Designing a nanobody against a phage tail assembly chaperone

The starting design is a 125-residue nanobody that sits against a helical surface of its target, a phage tail assembly chaperone from an uncultured Caudovirales phage. Every structure here is computed, and every statement about binding comes from a prediction, not an experiment.

Target sequence: MNKAEIKNSIITNIIVVDPNNIPDWCADWPEATELCDIGGSYVDGVFIPKPQPTPEPPPLEQQQAARALAYKNEADPIFFKAQRGEATQQEWLDKIEEIKLRYPYPEVIA

Starting nanobody: EVQLVESGGGLVEAGGSLRLSCVASGLTSDDYFMAWFRQVPGQEREFVSHIIWNDGSTYYADSVKGRFTISRDNAKNAMYLQMNELKPDDTAVYYCAAFLFRRSGGLFIPTKAFWGQGTQVTVSS

The two are predicted to dock like this:
Amino acid sequence: MNKAEIKNSIITNIIVVDPNNIPDWCADWPEATELCDIGGSYVDGVFIPKPQPTPEPPPLEQQQAARALAYKNEADPIFFKAQRGEATQQEWLDKIEEIKLRYPYPEVIA
Amino acid sequence: EVQLVESGGGLVEAGGSLRLSCVASGLTSDDYFMAWFRQVPGQEREFVSHIIWNDGSTYYADSVKGRFTISRDNAKNAMYLQMNELKPDDTAVYYCAAFLFRRSGGLFIPTKAFWGQGTQVTVSS
């Protein structure tokens, strides 16, 4: 079984102990779960892992090509449906914004 | 200057047929699509049919499906509407329209619409 050492709500160590012979010096340490990472938090009996960084989006040219294909296949049909009265102009605009969110551009770094 | 000229309207008995024509001139770009609309006085213009430039797909208002057929002649820059099984409810002024657009980064951007003068279709009982 795994035991977590906690200092100031931060996990500082994880050790393996025999569940049939737990040493006194770690008897009151909480049992480590899958969410238990060194440097994570332990608050009110709950392990909170470190935040993981958001992955960087794919290259700009790739995202531009993906958006272009999605506009053609997904947004354009909605525009023509709206002209026929089978959808609204707002639905067309909303699809465009959803596509932009789905294929974000990478940040420009100075 | 862009001009759209409709012809082929007239008076016809219920159950009859008419063929509308629209000839476009002055279109200097390939980036447009064409449509038929109709209007009864005191009402908003109603979509009738359009033809999509990308794949030539045709679409119709539910009220005319199976009775009307849209077609085009690219050599003459002409669009046609064959209207069969006409009903008194089809009585309206019929308008040809051309809708210009551009693309920016693949995004379709409508820019300008041109309308013909309209042609009267009257269907008697």
């Amino acid at each position: 079984m795994n035991k977590a050492e906690i200092k100031n709500s931060i996990i500082t160590n994880i050790i393996v102990v025999d569940p049939n012979n737990i040493p006194d010096w770690c008897a009151d340490w909480p049992e480590a779960t899958e969410l238990c990472d060194i440097g994570g938090s332990y608050v009110d009996g709950v392990f909170i892992p470190k935040p993981q960084p958001t992955p960087e989006p794919p290259p700009l040219e790739q995202q531009q090509a993906a958006r272009a294909l999605a506009y053609k296949n997904e947004a354009d049909p909605i525009f023509f449906k709206a002209q026929r009265g089978e959808a609204t102009q707002q639905e067309w605009l909303d699809k465009i914004e959803e596509i932009k969110l789905r294929y974000p551009y990478p940040e420009v770094i100075a | 200057e862009v001009q759209l000229v409709e012809s082929g309207g007239g008076l016809v008995e219920a159950g009859g047929s008419l063929r509308l024509s629209c000839v476009a001139s002055g279109l200097t770009s390939d980036d447009y699509f064409m449509a038929w609309f109709r209007q009864v006085p005191g009402q908003e213009r109603e979509f009738v049919s359009h033809i999509i430039w990308n794949d030539g797909s045709t679409y119709y208002a539910d009220s005319v499906k199976g009775r009307f057929t849209i077609s085009r002649d690219n050599a003459k820059n002409a669009m046609y509407l064959q209207m069969n099984e006409l009903k008194p409810d089809d009585t309206a002024v019929y308008y040809c329209a051309a809708f210009l657009f551009r693309r920016s980064g693949g995004l379709f951007i409508p820019t300008k619409a041109f309308w013909g003068q309209g042609t009267q279709v009257t269907v008697s009982s």

Residues are numbered sequentially along each chain, not by an antibody scheme. The nanobody's F33, in CDR1, lies against target F79, F80 and Q83. Framework F47 and CDR2 residues H50 and Y59 gather around target R84, with H50 donating or accepting a hydrogen bond there, while H50 and I52 touch target F80. In CDR3, R103 forms a salt bridge with target D76, L107 meets target Y71 and I96, F108 covers target F79 and F80, and P110 rests on target F79 and W92. Each step mutates the working design, the best nanobody so far, and is judged against it.

What happens with F99I, which trades an aromatic ring in CDR3 for a branched side chain? Predicted binding is weaker. Both residues only graze target Q83, so the contacts do not explain the loss, and the starting design stays.

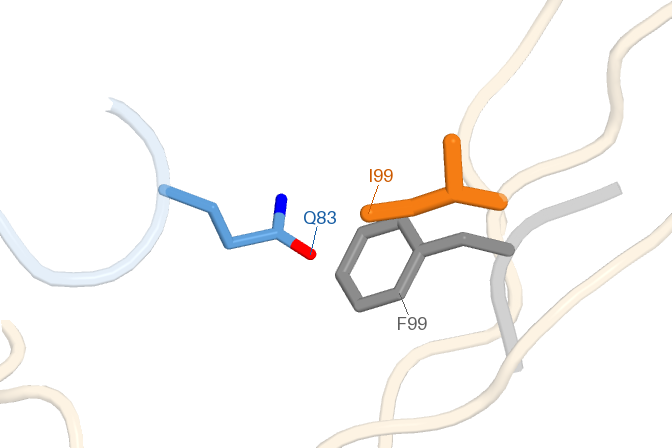
F99I beside target Q83, with the old side chain in gray, the new one in orange and target residues in blue. Each close-up shows one of several predicted models, with close polar atoms joined by dashes; the text goes by what most predictions agree on, which may be fewer bonds.

How about enlarging two CDR3 residues with F101W+G105I? The pair is expected to help. Position 101 has no steady target contact with either ring. G105 only brushed target A68 and Y71, whereas I105 settles against target Q64. Added surface there is a plausible reason, though the mutations are not tested separately. Both enter the working design.

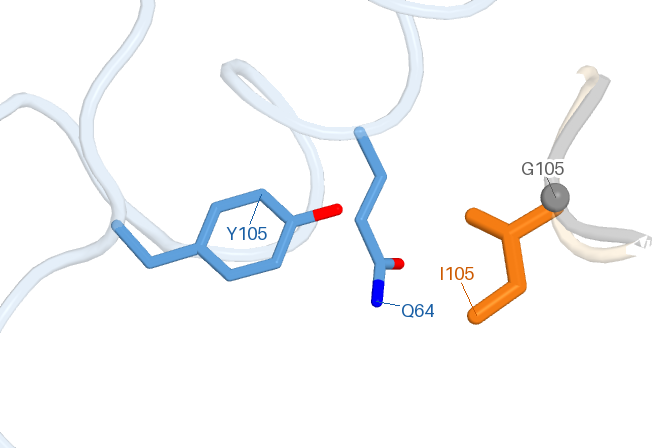
G105I with the target's Q64 and Y105.

Can Y59L, in CDR2, stand in for the tyrosine? Predicted affinity decreases sharply. Y59 lay against target R84, and with leucine the nanobody has no reliable docked position. An aromatic face suits arginine's flat, charged end, and leucine probably cannot offer the same support. Y59 stays.

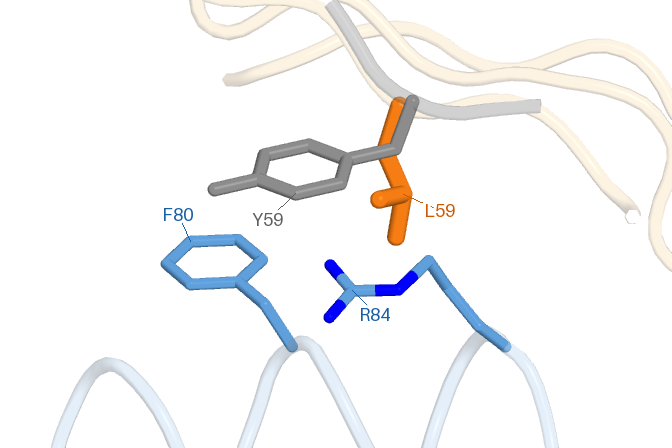
Y59L, laid onto the earlier design's pose, with target F80 and R84.

What does H50K do in the same loop? It is predicted to be very harmful. In the working design, H50 touches target F80, Q83 and R84 and hydrogen bonds to the latter two. The lysine variant cannot be placed with confidence. It likely loses the ring's compact fit while bringing a positive charge next to the target's arginine, and it is dropped.

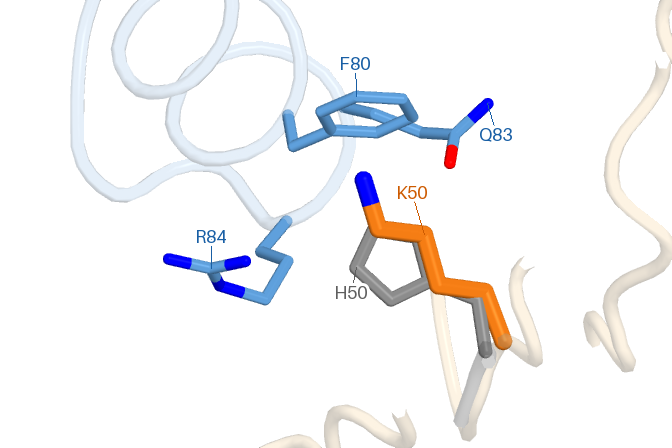
H50K, laid onto the earlier design's pose, with target F80, Q83 and R84.

And N54G+Y59I, both in CDR2? Predicted binding is much weaker, and the variant is set aside. N54 had no lasting target contact, Y59 supported target R84, and the new pose is uncertain. The glycine may contribute, but the result echoes Y59L and again suggests that an aliphatic side chain is a poor substitute for this ring.

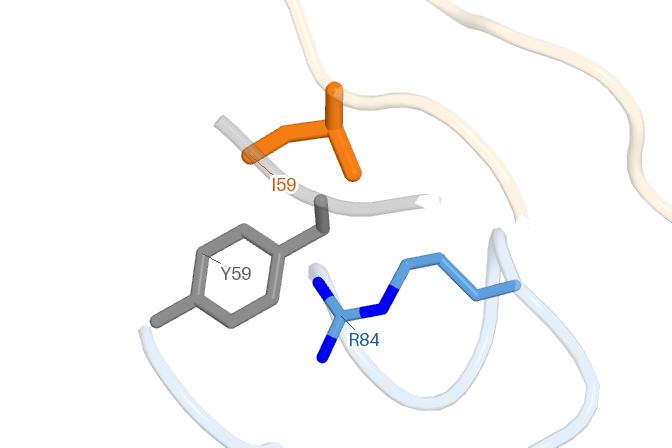
Y59I beside target R84.

Does F108L+P110Q suit CDR3? It is expected to hurt badly. F108 lay across target D76, F79 and F80, and P110 against target F79 and W92, but the variant finds no dependable pose. One mutation shrinks a hydrophobic side chain, and the other puts a flexible, polar residue beside aromatic rings. This step alone cannot say which matters, and neither is kept.

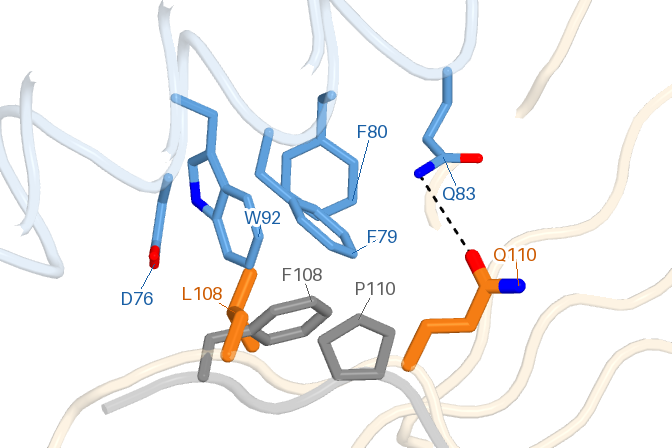
F108L+P110Q with target D76, F79, F80, Q83 and W92.

What about I105L+G106D, at neighbouring CDR3 positions? Predicted affinity falls steeply. I105 rested on target Q64 and G106 skimmed target A68 and Y71; afterward, no placement is convincing. Aspartate adds bulk and charge where there was no side chain, which may crowd the helix or bend the loop, although the leucine could share the blame. The working design stands.

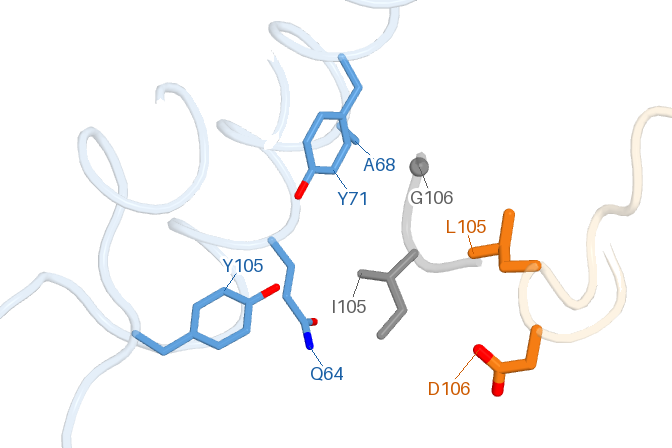
I105L+G106D, laid onto the earlier design's pose, with the target's Q64, A68, Y71 and Y105.

How does G106R+P110A fare? This pair is predicted to be strongly harmful and is discarded. The model no longer settles on a pose that would preserve G106's light touch on target A68 and Y71 or P110's contact with target F79 and W92. Glycine permits unusual backbone angles and proline restricts them, so either replacement could reshape CDR3.

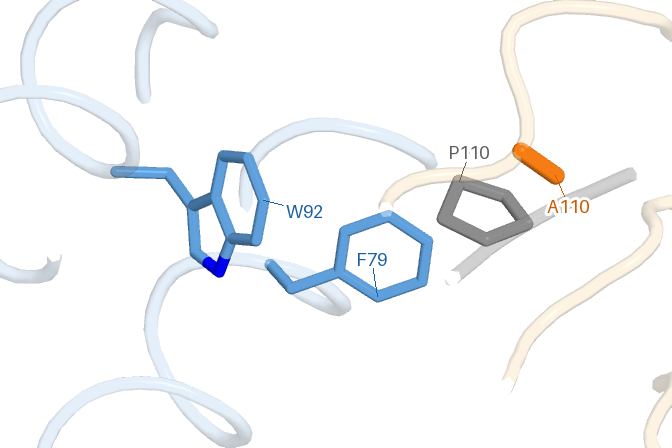
P110A with target F79 and W92.

Is there room in CDR3 for R103I? Predicted binding is far weaker. R103 paired with the negative charge of target D76, which isoleucine cannot do, and the docking becomes unreliable. Because this mutation comes alone, it is good evidence that the arginine matters, most likely through its salt bridge. R103 remains.

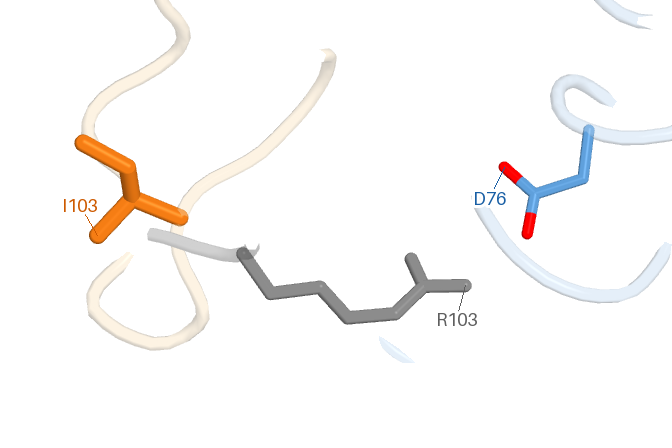
R103I beside target D76.

What follows from I105S+L107V, which makes two CDR3 residues smaller? Predicted affinity decreases greatly. I105 reached target Q64 and L107 reached target Y71 and I96, while the variant has no trustworthy pose. Shorter side chains may leave these surfaces uncovered, though their separate effects are unknown. Neither mutation is carried forward.

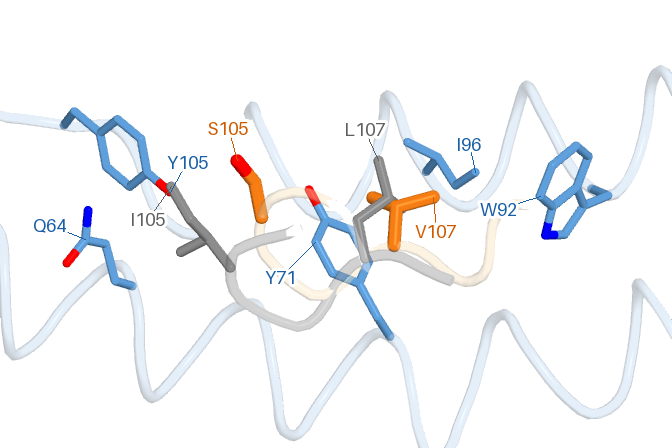
I105S+L107V with the target's Q64, Y71, W92, I96 and Y105.

Would I52F+R103K work, spanning CDR2 and CDR3? It is expected to hurt a great deal, so it is left behind. I52 touched target F80 and R103 bridged to target D76, but the new complex is poorly defined. Lysine keeps the charge without arginine's reach and forked hydrogen bonding, and phenylalanine may be too large beside target F80. Either could be responsible.

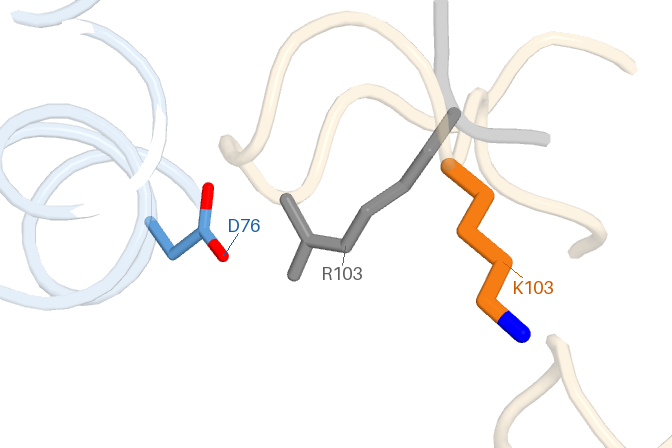
R103K, laid onto the earlier design's pose, beside target D76.

What does F108L do by itself? Predicted binding is stronger. L108 keeps the contacts with target D76 and F79 and gives up target F80, which the nanobody's W101 now touches. The smaller side chain seems to let CDR3 fit differently around the target's rings. This also points to P110Q as the likely problem in the earlier F108L+P110Q pair. F108L joins the working design.

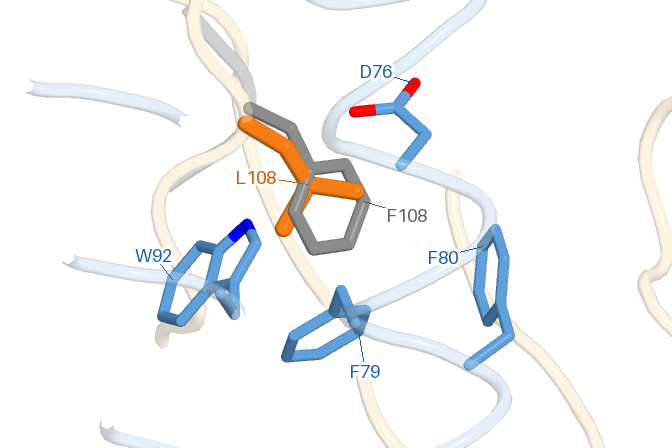
F108L with target D76, F79, F80 and W92.

Where does R103G+L108Y lead? Predicted affinity drops heavily, and the pair is rejected. R103 held target D76 and L108 lay against target D76 and F79; the variant's position is in doubt. Glycine cannot make the salt bridge, so the outcome agrees with R103I and says little about tyrosine at 108 on its own.

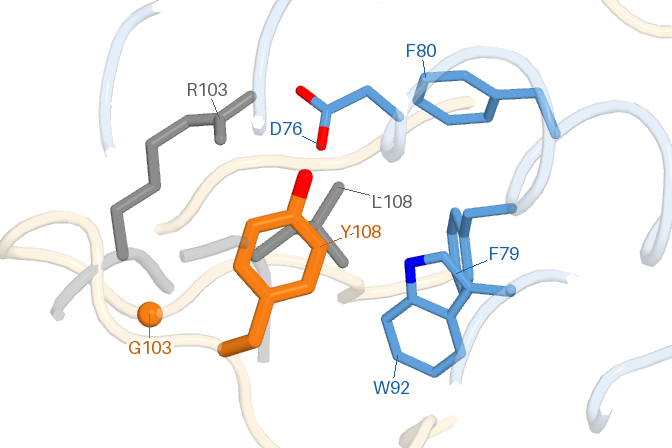
R103G+L108Y, laid onto the earlier design's pose, with target D76, F79, F80 and W92.

And I52W+R103K? Predicted binding is again much weaker. No credible pose emerges to replace the one with I52 on target F80 and R103 at target D76. Both aromatic replacements at 52 come with R103K, so crowding in CDR2 cannot be separated from a poorer salt bridge. The working design keeps I52 and R103.

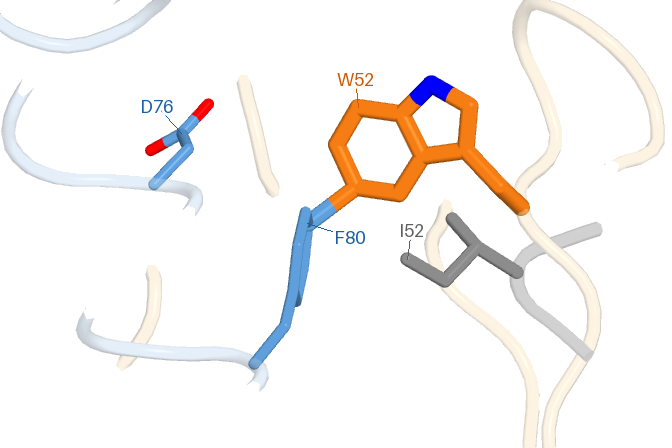
I52W with target D76 and F80.

What comes of F33I+F99I, which replaces a ring in both CDR1 and CDR3? It is predicted to be helpful. I33 retains target F80 and Q83 but lets go of target F79. I99 now rests on target Q83, where F99 had no steady contact, and the nanobody's L108 gains target F80. F99I alone lowered predicted affinity in the starting design, so its effect may depend on its surroundings, or F33I may outweigh it. Both mutations are kept.

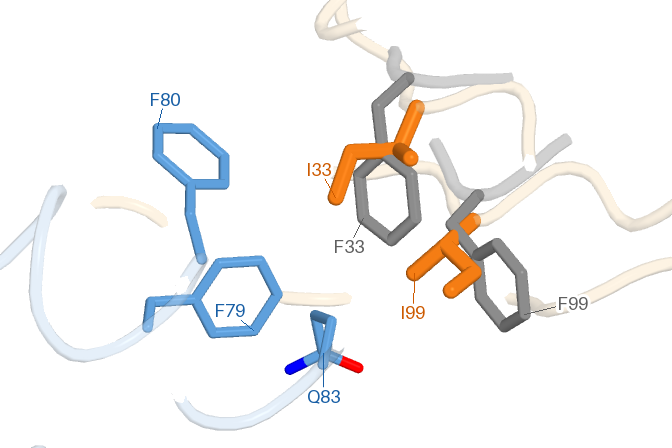
F33I+F99I with target F79, F80 and Q83.

Does shifting bulk along CDR3 with L107F+L108A pay off? It is expected to hurt severely. F107 keeps target Y71 and I96 and adds target W92. A108 still touches target F79 and makes a backbone hydrogen bond to target D76, but loses target F80. Elsewhere in the nanobody, W101 gains target F79, I109 gains target W92, and I105 leaves target Q64. The new contacts apparently do not compensate for the shifted fit, and both leucines stay.

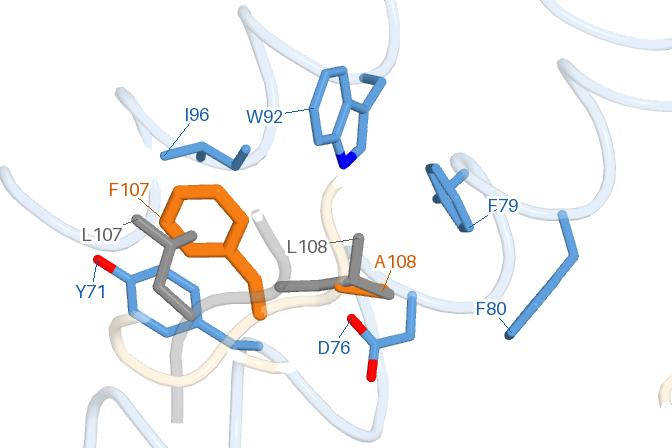
L107F+L108A with target Y71, D76, F79, F80, W92 and I96.

How does CDR2 take H50W? Predicted affinity decreases by a wide margin. H50 touched and hydrogen bonded to target R84. W50 spreads over target F80, Q83 and R84 but lacks that bond, while the nanobody's I33 loses target Q83 and I105 loses target Q64. Together with H50K, this suggests that the position needs a compact ring able to hydrogen bond. H50 is retained.

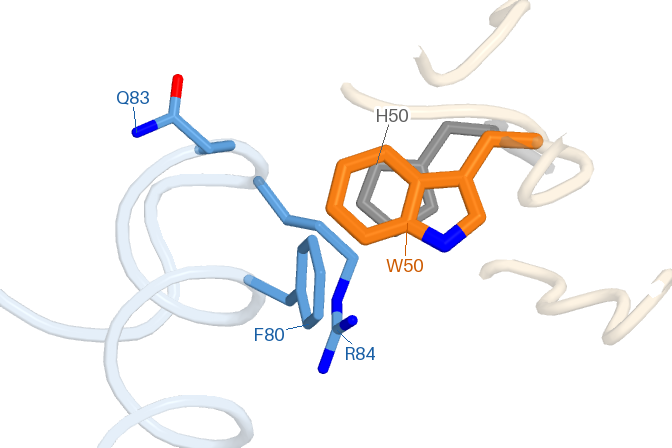
H50W with target F80, Q83 and R84.

The best design overall carries F33I+F99I+F101W+G105I+F108L. Its predicted binding is far stronger than that of the starting design, and its interface is modelled with confidence.

Final nanobody: EVQLVESGGGLVEAGGSLRLSCVASGLTSDDYIMAWFRQVPGQEREFVSHIIWNDGSTYYADSVKGRFTISRDNAKNAMYLQMNELKPDDTAVYYCAAILWRRSIGLLIPTKAFWGQGTQVTVSS

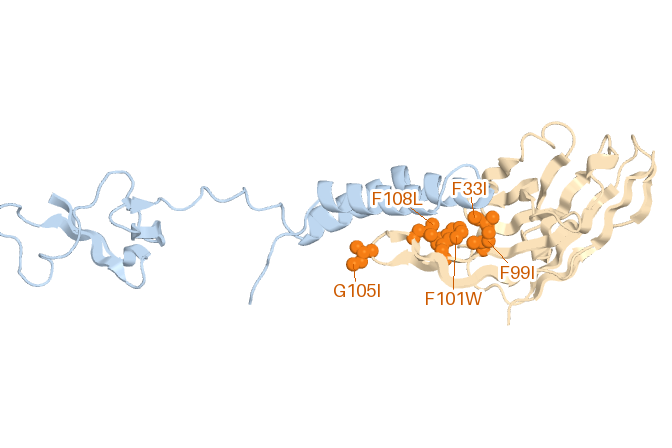
The whole final complex, with the target in pale blue, the nanobody in pale orange and side chains that differ from the start as orange spheres.

The predictions favor a binder that covers the target's aromatic patch and meets the charged residues on either side. Target D76 wants the nanobody's R103. Target R84 is best served by a hydrogen-bonding H50 and an aromatic Y59, with F47 alongside. Single replacements at 50, 59 and 103 all bring large predicted losses, making these the clearest requirements.

Around target F79, F80 and Q83, the predictions favor medium-sized aliphatic side chains at nanobody positions 33, 52, 99 and 108, with W101 also reaching target F80. Farther along, they favor I105 at target Q64, L107 at target Y71 and I96, and P110 at target F79 and W92, with G106 left in place. Apart from leucine at 108, these preferences rest on combined mutations and are less certain.

They disfavor removing the salt bridge, putting lysine or tryptophan at 50, making 59 aliphatic, or disturbing the glycine and proline at 106 and 110. Extra bulk is no guarantee of stronger predicted binding here, since a larger side chain can touch more of the target while its neighbours lose their fit.